Side-chain swaps in an antibody Fv modelled against a MULE domain-containing protein

The target is a MULE domain-containing protein from Araneoidea.

Target sequence: MKAEDFLLVIMNASQKDMLKFYGNDTICLDFTHRMNAYGFDLATLLVLDDKREGYPAAFILSNRQDSTALKLAFAAIKDHTCIAPKALMTDDTESFF

Starting Fv, numbered sequentially along each chain: VH: EVQLEESGPELVRPGTSVKISCKASGYTFTSFFLGWVKQRPGHGFEWIGDIFPGYGVITNNEKFRGKAILTADTSSSTAYMQLSSLTSEDSAVYFCARNMDGGLASGYWGQGTSVTVSS VL: DIVLTQAAFSNPVTLGASASISCRSSKSLDDLLLGNELYWYLQKPGQSPQLLIYQVSNRASGAPDRFSGSGSGTDFTLRISRVEAEDVGVYYCAQSNLLDSTFGGGTKLEIK

Folding the sequences together gives this model.
């Protein structure tokens, strides 16, 4: 049985709009372990709206939890939405939420 | 063992283009980013961009957008960088490099390709 | 962009002595998504760079155990115990984040 690399980025039309409007300053990644029986990992890309509250603007599912998978997912989001964020942060502090 | 073999030295005229290659072996070419780095004497290293050959995904330094075009041929496990509209500022040694396993540091480097732009 | 600053030259050292090379970041790497993704490379004369240290303090495969790294935030140090003649070259700090990768200007190690 061979392992397959799997990376899925999910955005609806509203999420793309939120990225267009708020994705050019600071964006944040929030990580959640296993969301289903298949062992996939979930990351949520958040933007800060006008009230400085986090809005989930993309969902990233992968069977990899390494820096290569994150780089690939982020590059795909940038390419698809043309955002140019100034900073990328994690939600490991209360500074955003 | 992971090996990156770059194409040979290039002597080219201003205003032309050059395409240099990086042939990879010893690993699954489609599963890692491969990056390009410029080195000029007195200017240190500048990151140009990376390509992930499995999906054709590219990350670019905006300074080099329009100057450098990154491609890959998965059938030959070869990455390419084309430099256009060459000037003397493009004279440098160009390295390809692959990330280490499980990280973003450049763990494997090609031998470098010297590009000399001369009138 | 994150600017990494290094002095162009270390103080010359005698063989067998210890040396330290400093790297300062224009922005704290503690605040970045991936944290302190700071690396050290050695470029010996006429050679390609080789990775010595990744993530501040982890020795890369094949790097001698006399190389060590330390630091956090904005200030990082590479230490070389018992300097050998083969350690001559230029030492670069570098960082990667999901937005870019940048290099310090390099510090040349000289032996008295």
């Amino acid at each position: 049985m061979k392992a397959e690399d799997f990376l899925l980025v999910i955005m609806n039309a509203s999420q793309k709009d939120m990225l267009k409007f708020y994705g050019n300053d600071t964006i944040c990644l929030d990580f959640t372990h296993r969301m289903n029986a298949y062992g996939f990992d979930l990351a949520t890309l958040l933007v800060l709206d006008d009230k400085r509250e986090g809005y989930p603007a993309a969902f990233i599912l992968s069977n990899r939890q390494d820096s290569t998978a994150l780089k690939l997912a982020f590059a795909a989001i940038k390419d698809h939405t043309c955002i140019a964020p100034k900073a990328l942060m994690t939600d490991d502090t209360e500074s955003f939420f | 063992e992971v090996q990156l073999e770059e194409s040979g030295p290039e002597l080219v005229r201003p205003g032309t283009s050059v395409k240099i290659s990086c042939k990879a072996s010893g690993y699954t070419f489609t599963s890692f980013f491969l990056g390009w780095v410029k080195q000029r004497p007195g200017h240190g290293f500048e990151w140009i961009g990376d390509i992930f050959p499995g999906y054709g995904v590219i990350t670019n330094n905006e300074k080099f957008r329009g100057k450098a075009i990154l491609t890959a041929d998965t059938s030959s496990s070869t990455a390419y960088m084309q430099l256009s509209s060459l000037t003397s500022e493009d004279s440098a040694v160009y390295f390809c490099a692959r990330n280490m396993d499980g990280g973003l540091a450049s763990g494997y480097w090609g031998q470098g390709t010297s590009v000399t732009v001369s009138s | 962009d994150i600017v990494l600053t290094q002095a162009a030259f270390s103080n010359p050292v005698t063989l067998g002595a210890s040396a330290s090379i400093s790297c300062r970041s224009s922005k704290s790497l503690d605040d970045l998504l991936l944290g302190n993704e700071l690396y050290w490379y050695l470029q010996k004369p006429g050679q390609s760079p080789q990775l010595l240290i990744y993530q501040v303090s982890n020795r890369a495969s094949g790097a001698p155990d006399r190389f060590s790294g330390s630091g956090s935030g904005t200030d990082f140090t590479l230490r070389i115990s018992r300097v050998e003649a083969e350690d001559v070259g230029v030492y670069y700090c570098a960082q990667s984040n999901l937005l870019d990768s940048t290099f310090g200007g390099g510090t040349k190690l000289e032996i008295k």

All structures are computed, and so is every verdict on whether a swap raises, lowers or preserves binding; nothing was measured.

In the first trial, lysine in place of heavy Phe33, with aspartate in place of heavy Tyr55, is predicted to weaken binding greatly. In the starting design, heavy Phe33 lies against target Thr68, Lys71 and Leu72, and heavy Tyr55 also rests on Leu72. The variant has no reliable pose. Plausibly, two charges are poor substitutes for rings around a leucine, especially when one is a lysine beside the target's own. Neither swap is kept.

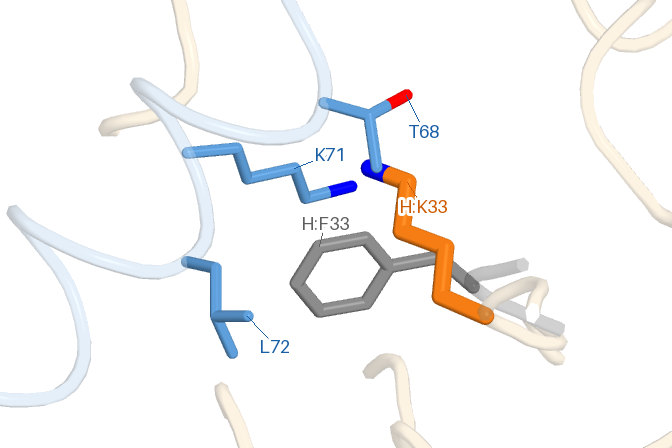
Lysine in place of heavy Phe33, laid onto the earlier pose near target Thr68, Lys71 and Leu72, with the old side chain gray, the new one orange and target residues blue. In every panel, a dashed line is a polar contact in that particular model; the discussion ignores those that don't recur across predictions.

In the second trial, the change to isoleucine in place of heavy Phe52 and glycine in place of heavy Leu104 seems to hurt predicted binding. Heavy Phe52 covers target Leu72, and heavy Leu104 meets target Ser67. Both swaps remove nonpolar surface, a likely cost, but the variant cannot be placed with confidence. The starting design stays.

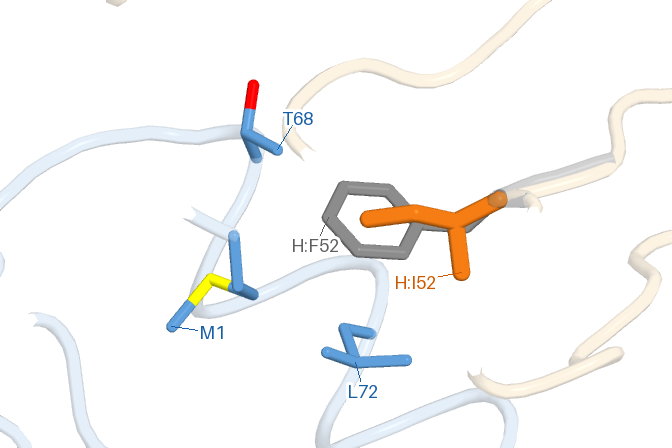
Isoleucine in place of heavy Phe52, with target Met1, Thr68 and Leu72.

The third trial sets alanine in place of heavy Thr59 and phenylalanine in place of light Leu33 against the starting design, and the predicted advantage goes to the variant. Heavy position 59 only grazes target Lys71 and Ala75 either way. In CDR-L1, the new ring keeps the leucine's contacts with target Leu29, Leu88, Met89 and Thr90, reaches Phe31 and Leu70 as well, and adds a backbone hydrogen bond with Leu88. A larger side chain probably fills this hydrophobic patch more completely. Both swaps are carried forward.

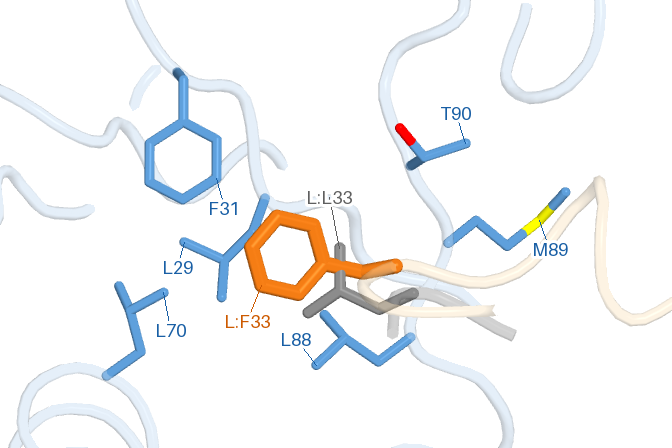
Phenylalanine in place of light Leu33, with target Leu29, Phe31, Leu70, Leu88, Met89 and Thr90.

With glutamate in place of heavy Tyr55 and isoleucine in place of heavy Leu104, the fourth trial gives about the same predicted binding as the best design so far. The glutamate gives up target Leu72, while the isoleucine holds Ser67 and adds Lys71. The heavy Gly103 backbone gains a hydrogen bond to target Thr68, and light Asp31 meets target Thr93. Either the gains offset the loss or the tyrosine contributes little. Neither swap is kept.

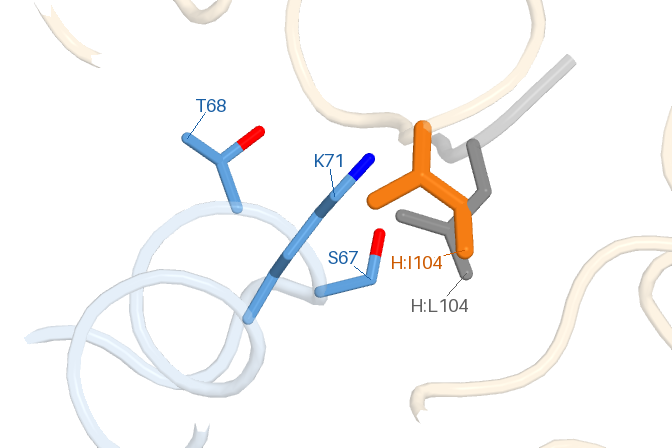
Isoleucine in place of heavy Leu104, with target Ser67, Thr68 and Lys71.

In the fifth trial, aspartate in place of heavy Val57, with leucine in place of heavy Gly102, makes modelled binding weaker. The valine sits on a nonpolar stretch of target helix, at Leu72 and Ala75, and the glycine brushes target Ser67. No dependable pose emerges. A carboxylate on that surface or added bulk in CDR-H3 could be responsible, and both are dropped.

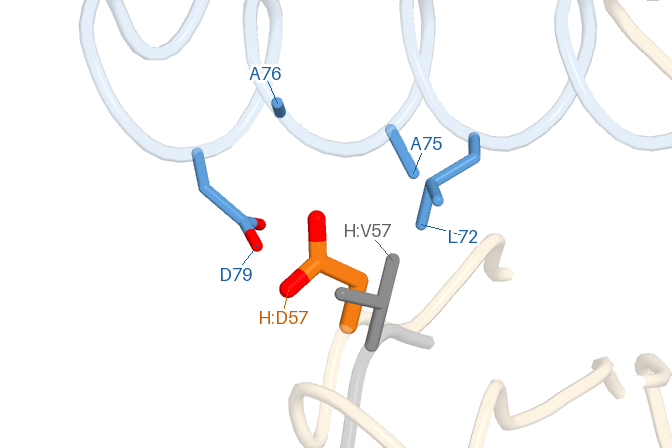
Aspartate in place of heavy Val57, with target Leu72, Ala75, Ala76 and Asp79.

In the sixth trial, glutamate in place of light Asp31, with isoleucine in place of light Leu98, appears neutral in the predictions. The pose shifts, and the backbone hydrogen bond of light position 31 moves from target Thr90 to Phe96. The isoleucine retains target Leu70, Lys71 and Phe74 but trades Leu88 for Phe97. Heavy Glu62 gains a salt bridge with target Lys78, while light Phe33 loses Leu29 and Thr90. The exchanges seem to balance, and neither swap is retained.

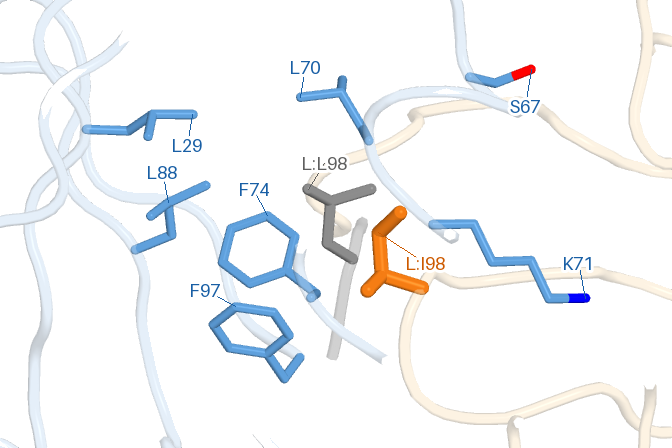
Isoleucine in place of light Leu98, with target residues including Leu70, Lys71, Phe74, Leu88 and Phe97.

In the seventh trial, methionine in place of light Leu98, with valine in place of light Leu99, leaves predicted binding essentially unchanged. The methionine touches the same target residues as the leucine: Leu70, Lys71, Phe74 and Leu88. The valine keeps target Phe74, Pro85, Ala87 and Leu88 and adds Lys86. These CDR-L3 sites apparently accept hydrophobic side chains of several shapes. The leucines stay.

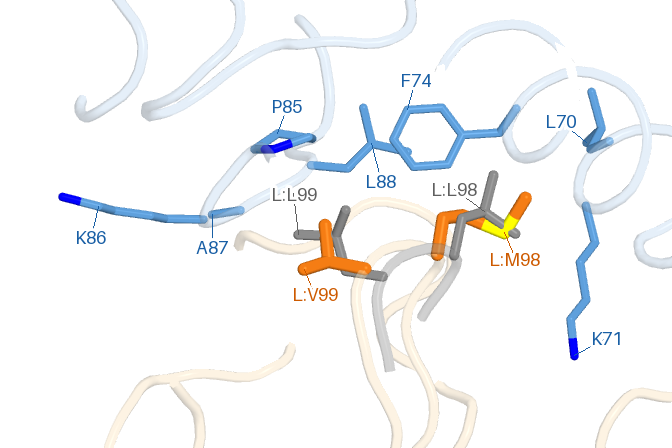
Methionine in place of light Leu98 and valine in place of light Leu99, with target residues including Leu70, Phe74, Pro85 and Leu88.

In the eighth trial, the change to threonine in place of heavy Ala59 and alanine in place of heavy Gly107 is predicted to do next to nothing. The restored threonine still only skims target Lys71 and Ala75, and heavy position 107 has no lasting contact either way. This suggests that the third trial's gain came mainly from light Phe33. Both swaps are set aside.

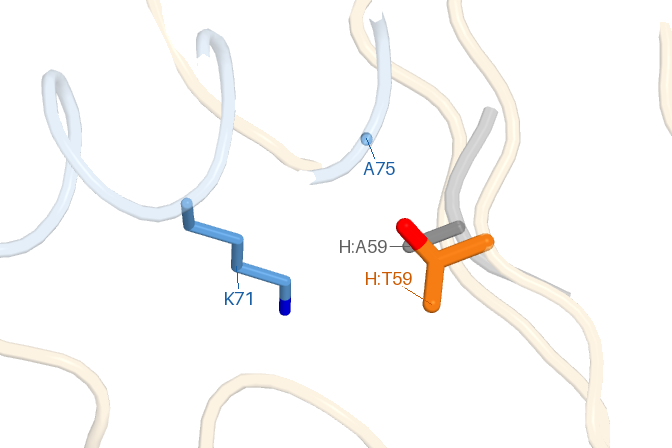
Threonine in place of heavy Ala59, with target Lys71 and Ala75.

The ninth trial compares glutamine in place of heavy Asn99 and tyrosine in place of light Leu99 with the best design so far, and the prediction is a tie. The asparagine hardly reaches target Lys71, whereas the glutamine hydrogen bonds to Thr68. The tyrosine keeps target Phe74 and Pro85 but exchanges Ala87 and Leu88 for Lys78 and Phe97. As in the sixth trial, the pose shifts and CDR-L1 pairs with the backbone of target Phe96, without evident profit. Neither swap is kept.

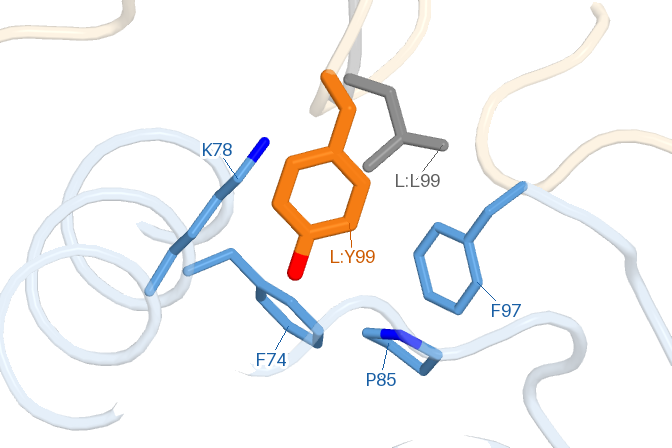
Tyrosine in place of light Leu99, with the old binder laid onto the new pose and target Phe74, Lys78, Pro85 and Phe97 drawn.

With glutamate in place of heavy Ser31 and isoleucine in place of light Leu32, the tenth trial gives stronger predicted binding than the best design so far. The serine has no stable contact, but the glutamate lies against target Met1 and Lys2 and forms a backbone hydrogen bond with Met1. Light position 32 remains marginal to target Leu88, Met89 and Thr90. Elsewhere, heavy Asp101 gains a salt bridge with target Arg64, and light Leu34 and Glu37 engage target Ser67. The wider footprint may explain the gain, and both swaps are carried forward.

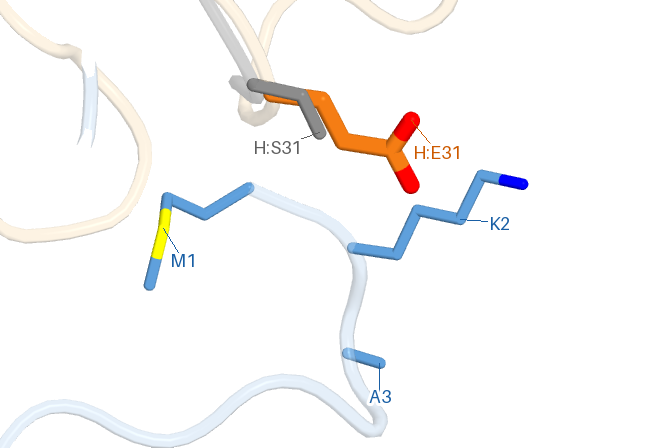
Glutamate in place of heavy Ser31, with target Met1, Lys2 and Ala3.

In the eleventh trial, leucine in place of heavy Val57, histidine in place of heavy Asn99 and glutamine in place of light Asp31 together make modelled binding stronger. The longer leucine leaves target Leu72 for Ala75, Ala76 and Asp79, and the histidine settles against target Lys71. The backbones of heavy Gly102 and Gly103 gain hydrogen bonds to target Thr68. Meanwhile the glutamine loses the backbone bond to target Thr90, and light Phe33 lets go of Leu29 and Leu88. A closer heavy-chain fit along the helix seems to outweigh these losses. All three swaps are kept.

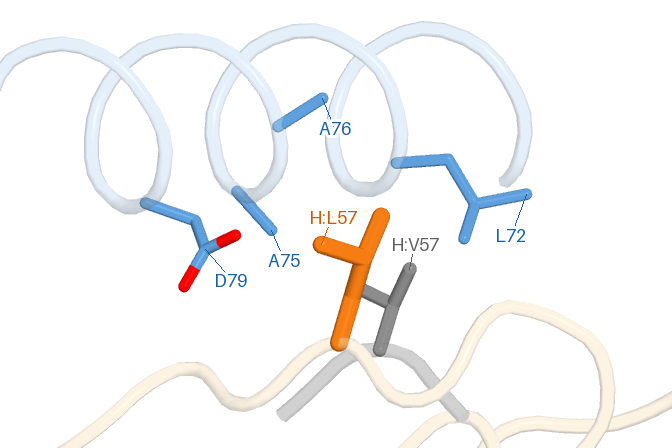
Leucine in place of heavy Val57, with target Leu72, Ala75, Ala76 and Asp79.

In the twelfth trial, leucine in place of heavy Ile58, with tyrosine in place of heavy Gly102, appears to compromise predicted binding. Heavy position 58 scarcely meets target Ala75 in either form. The glycine backbone bonds to target Ser67 and Thr68, whereas the tyrosine holds no steady contact, and the salt bridge from heavy Asp101 to target Arg64 disappears. The loop probably needs glycine to approach this closely. Both swaps are dropped.

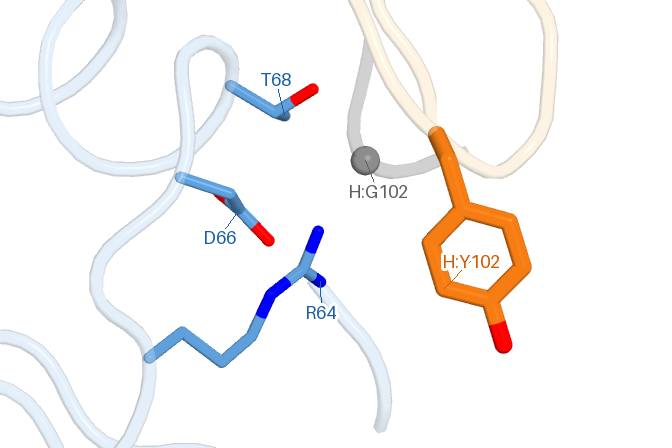
Tyrosine in place of heavy Gly102, with target Arg64, Asp66 and Thr68.

In the thirteenth trial, isoleucine in place of heavy Glu31, aspartate in place of heavy Phe52 and phenylalanine in place of heavy Leu104 are together predicted to weaken binding greatly. The isoleucine preserves the contacts with target Met1 and Lys2, and the phenylalanine those with Ser67 and Lys71. The aspartate loses target Met1 and sets a charge against Leu72. That mismatch is a likely cause, although the small change in contacts does not itself explain so large a drop. None is kept.

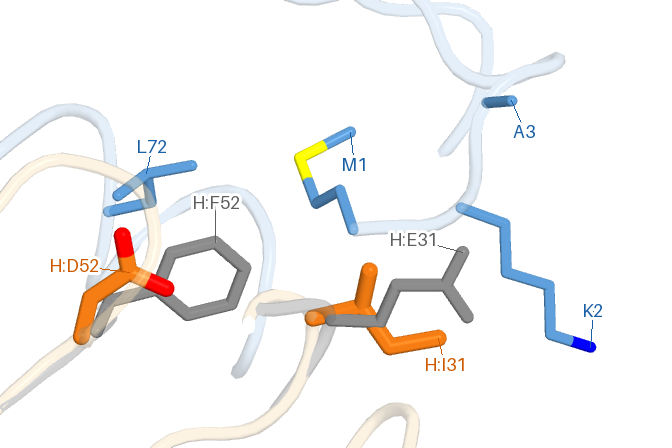
Isoleucine in place of heavy Glu31 and aspartate in place of heavy Phe52, with target Met1, Lys2, Ala3 and Leu72.

In the fourteenth trial, the change to lysine in place of heavy Tyr55 and phenylalanine in place of heavy Ser106 seems to help predicted binding. The tyrosine's contact with target Leu72 is lost, neither new side chain touches the target steadily, and heavy Arg65 comes close to the like-charged target Lys78. The contacts do not account for this result. Both swaps are carried forward.

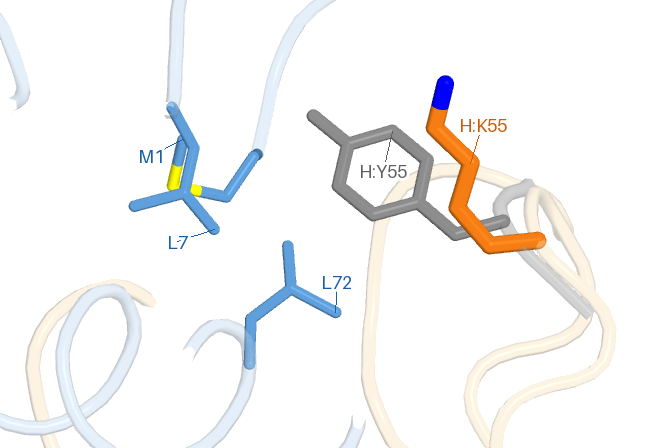
Lysine in place of heavy Tyr55, with target Met1, Leu7 and Leu72.

The fifteenth trial sets glutamate in place of heavy Ala59 and isoleucine in place of light Leu34 against the best design so far, which keeps the predicted advantage. The glutamate rests on target Ala75 and forms a salt bridge with Lys78. However, light Leu34 nestles among target Phe31, Phe96 and Phe97, and the isoleucine reaches only Leu70. Heavy His99 also loses target Lys71, and heavy Gly102 its bond with Ser67. The new salt bridge apparently cannot repay the lost packing, and both swaps are dropped.

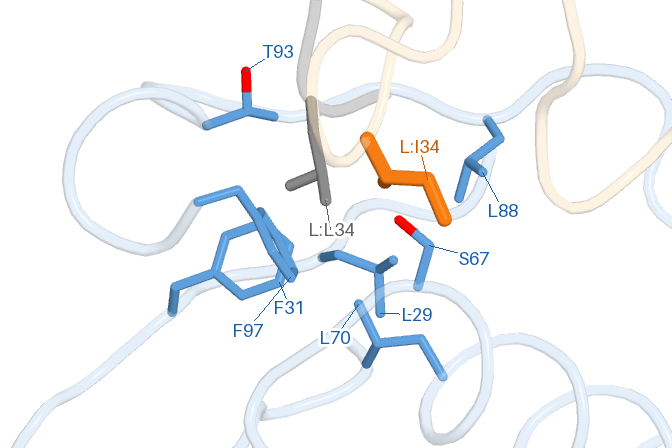
Isoleucine in place of light Leu34, with target residues including Phe31, Leu70 and Phe97.

With serine in place of heavy Gly102, isoleucine in place of heavy Leu104 and glutamine in place of light Leu99, the sixteenth trial gives far weaker predicted binding than the best design so far. The serine loses the backbone bonds to target Ser67 and Thr68, the isoleucine loses Lys71, and the salt bridge to target Arg64 breaks. The glutamine hydrogen bonds to the backbone of target Pro85 but abandons Phe74, Ala87 and Leu88. Since isoleucine at heavy 104 was tolerated earlier, the serine and glutamine are the likelier causes. None is kept.

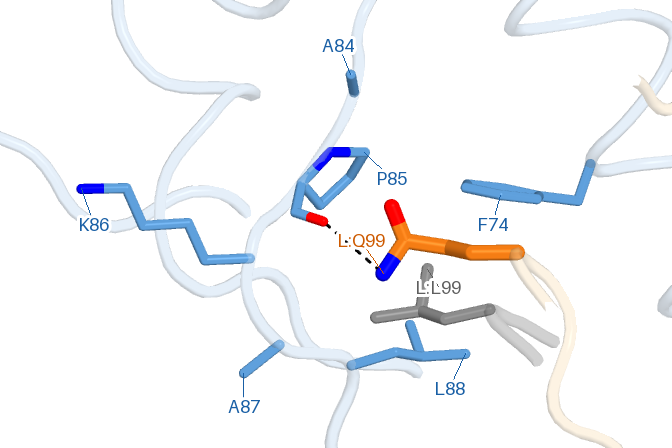
Glutamine in place of light Leu99, with target residues including Phe74, Pro85, Ala87 and Leu88.

The overall best design comes from the fourteenth trial and is predicted to bind far better than the start, with a confidently modelled interface. Its acquired residues are heavy Glu31, Lys55, Leu57, Ala59, His99 and Phe106, and light Gln31, Ile32 and Phe33.

Final Fv sequence: VH: EVQLEESGPELVRPGTSVKISCKASGYTFTEFFLGWVKQRPGHGFEWIGDIFPGKGLIANNEKFRGKAILTADTSSSTAYMQLSSLTSEDSAVYFCARHMDGGLAFGYWGQGTSVTVSS VL: DIVLTQAAFSNPVTLGASASISCRSSKSLDQIFLGNELYWYLQKPGQSPQLLIYQVSNRASGAPDRFSGSGSGTDFTLRISRVEAEDVGVYYCAQSNLLDSTFGGGTKLEIK

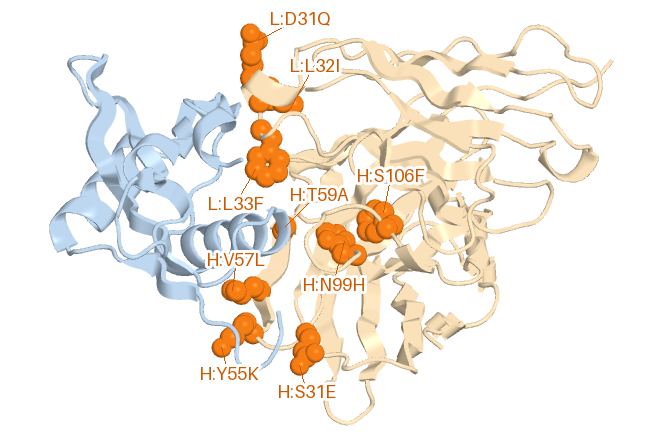
The whole final complex, with the target pale blue, the binder pale orange and side chains that differ from the start as orange spheres.

The predictions favor a binder that covers the target's hydrophobic surface with both chains, although swaps were always made in groups and single-site preferences are inferred. On the light chain, this means phenylalanine at 33 against target Leu70, leucine at 34 among target Phe31, Phe96 and Phe97, and hydrophobic side chains at 98 and 99 around target Phe74 and Leu88. On the heavy chain, it means aromatic rings at 33 and 52 over target Leu72, leucine at 57 along Ala75 and Ala76, and an aliphatic side chain at 104 beside Ser67.

The favored polar contacts are salt bridges from heavy Asp50 to target Lys71 and heavy Asp101 to target Arg64, along with backbone bonds from heavy Gly102 and Gly103 to target Thr68. Heavy Glu31 reaches the start of the target chain, and heavy His99 lies against Lys71. The predictions argue against charges at heavy 33, 52 and 57, any side chain at heavy 102, glutamine at light 99, and giving up hydrophobic packing for a lone salt bridge or hydrogen bond.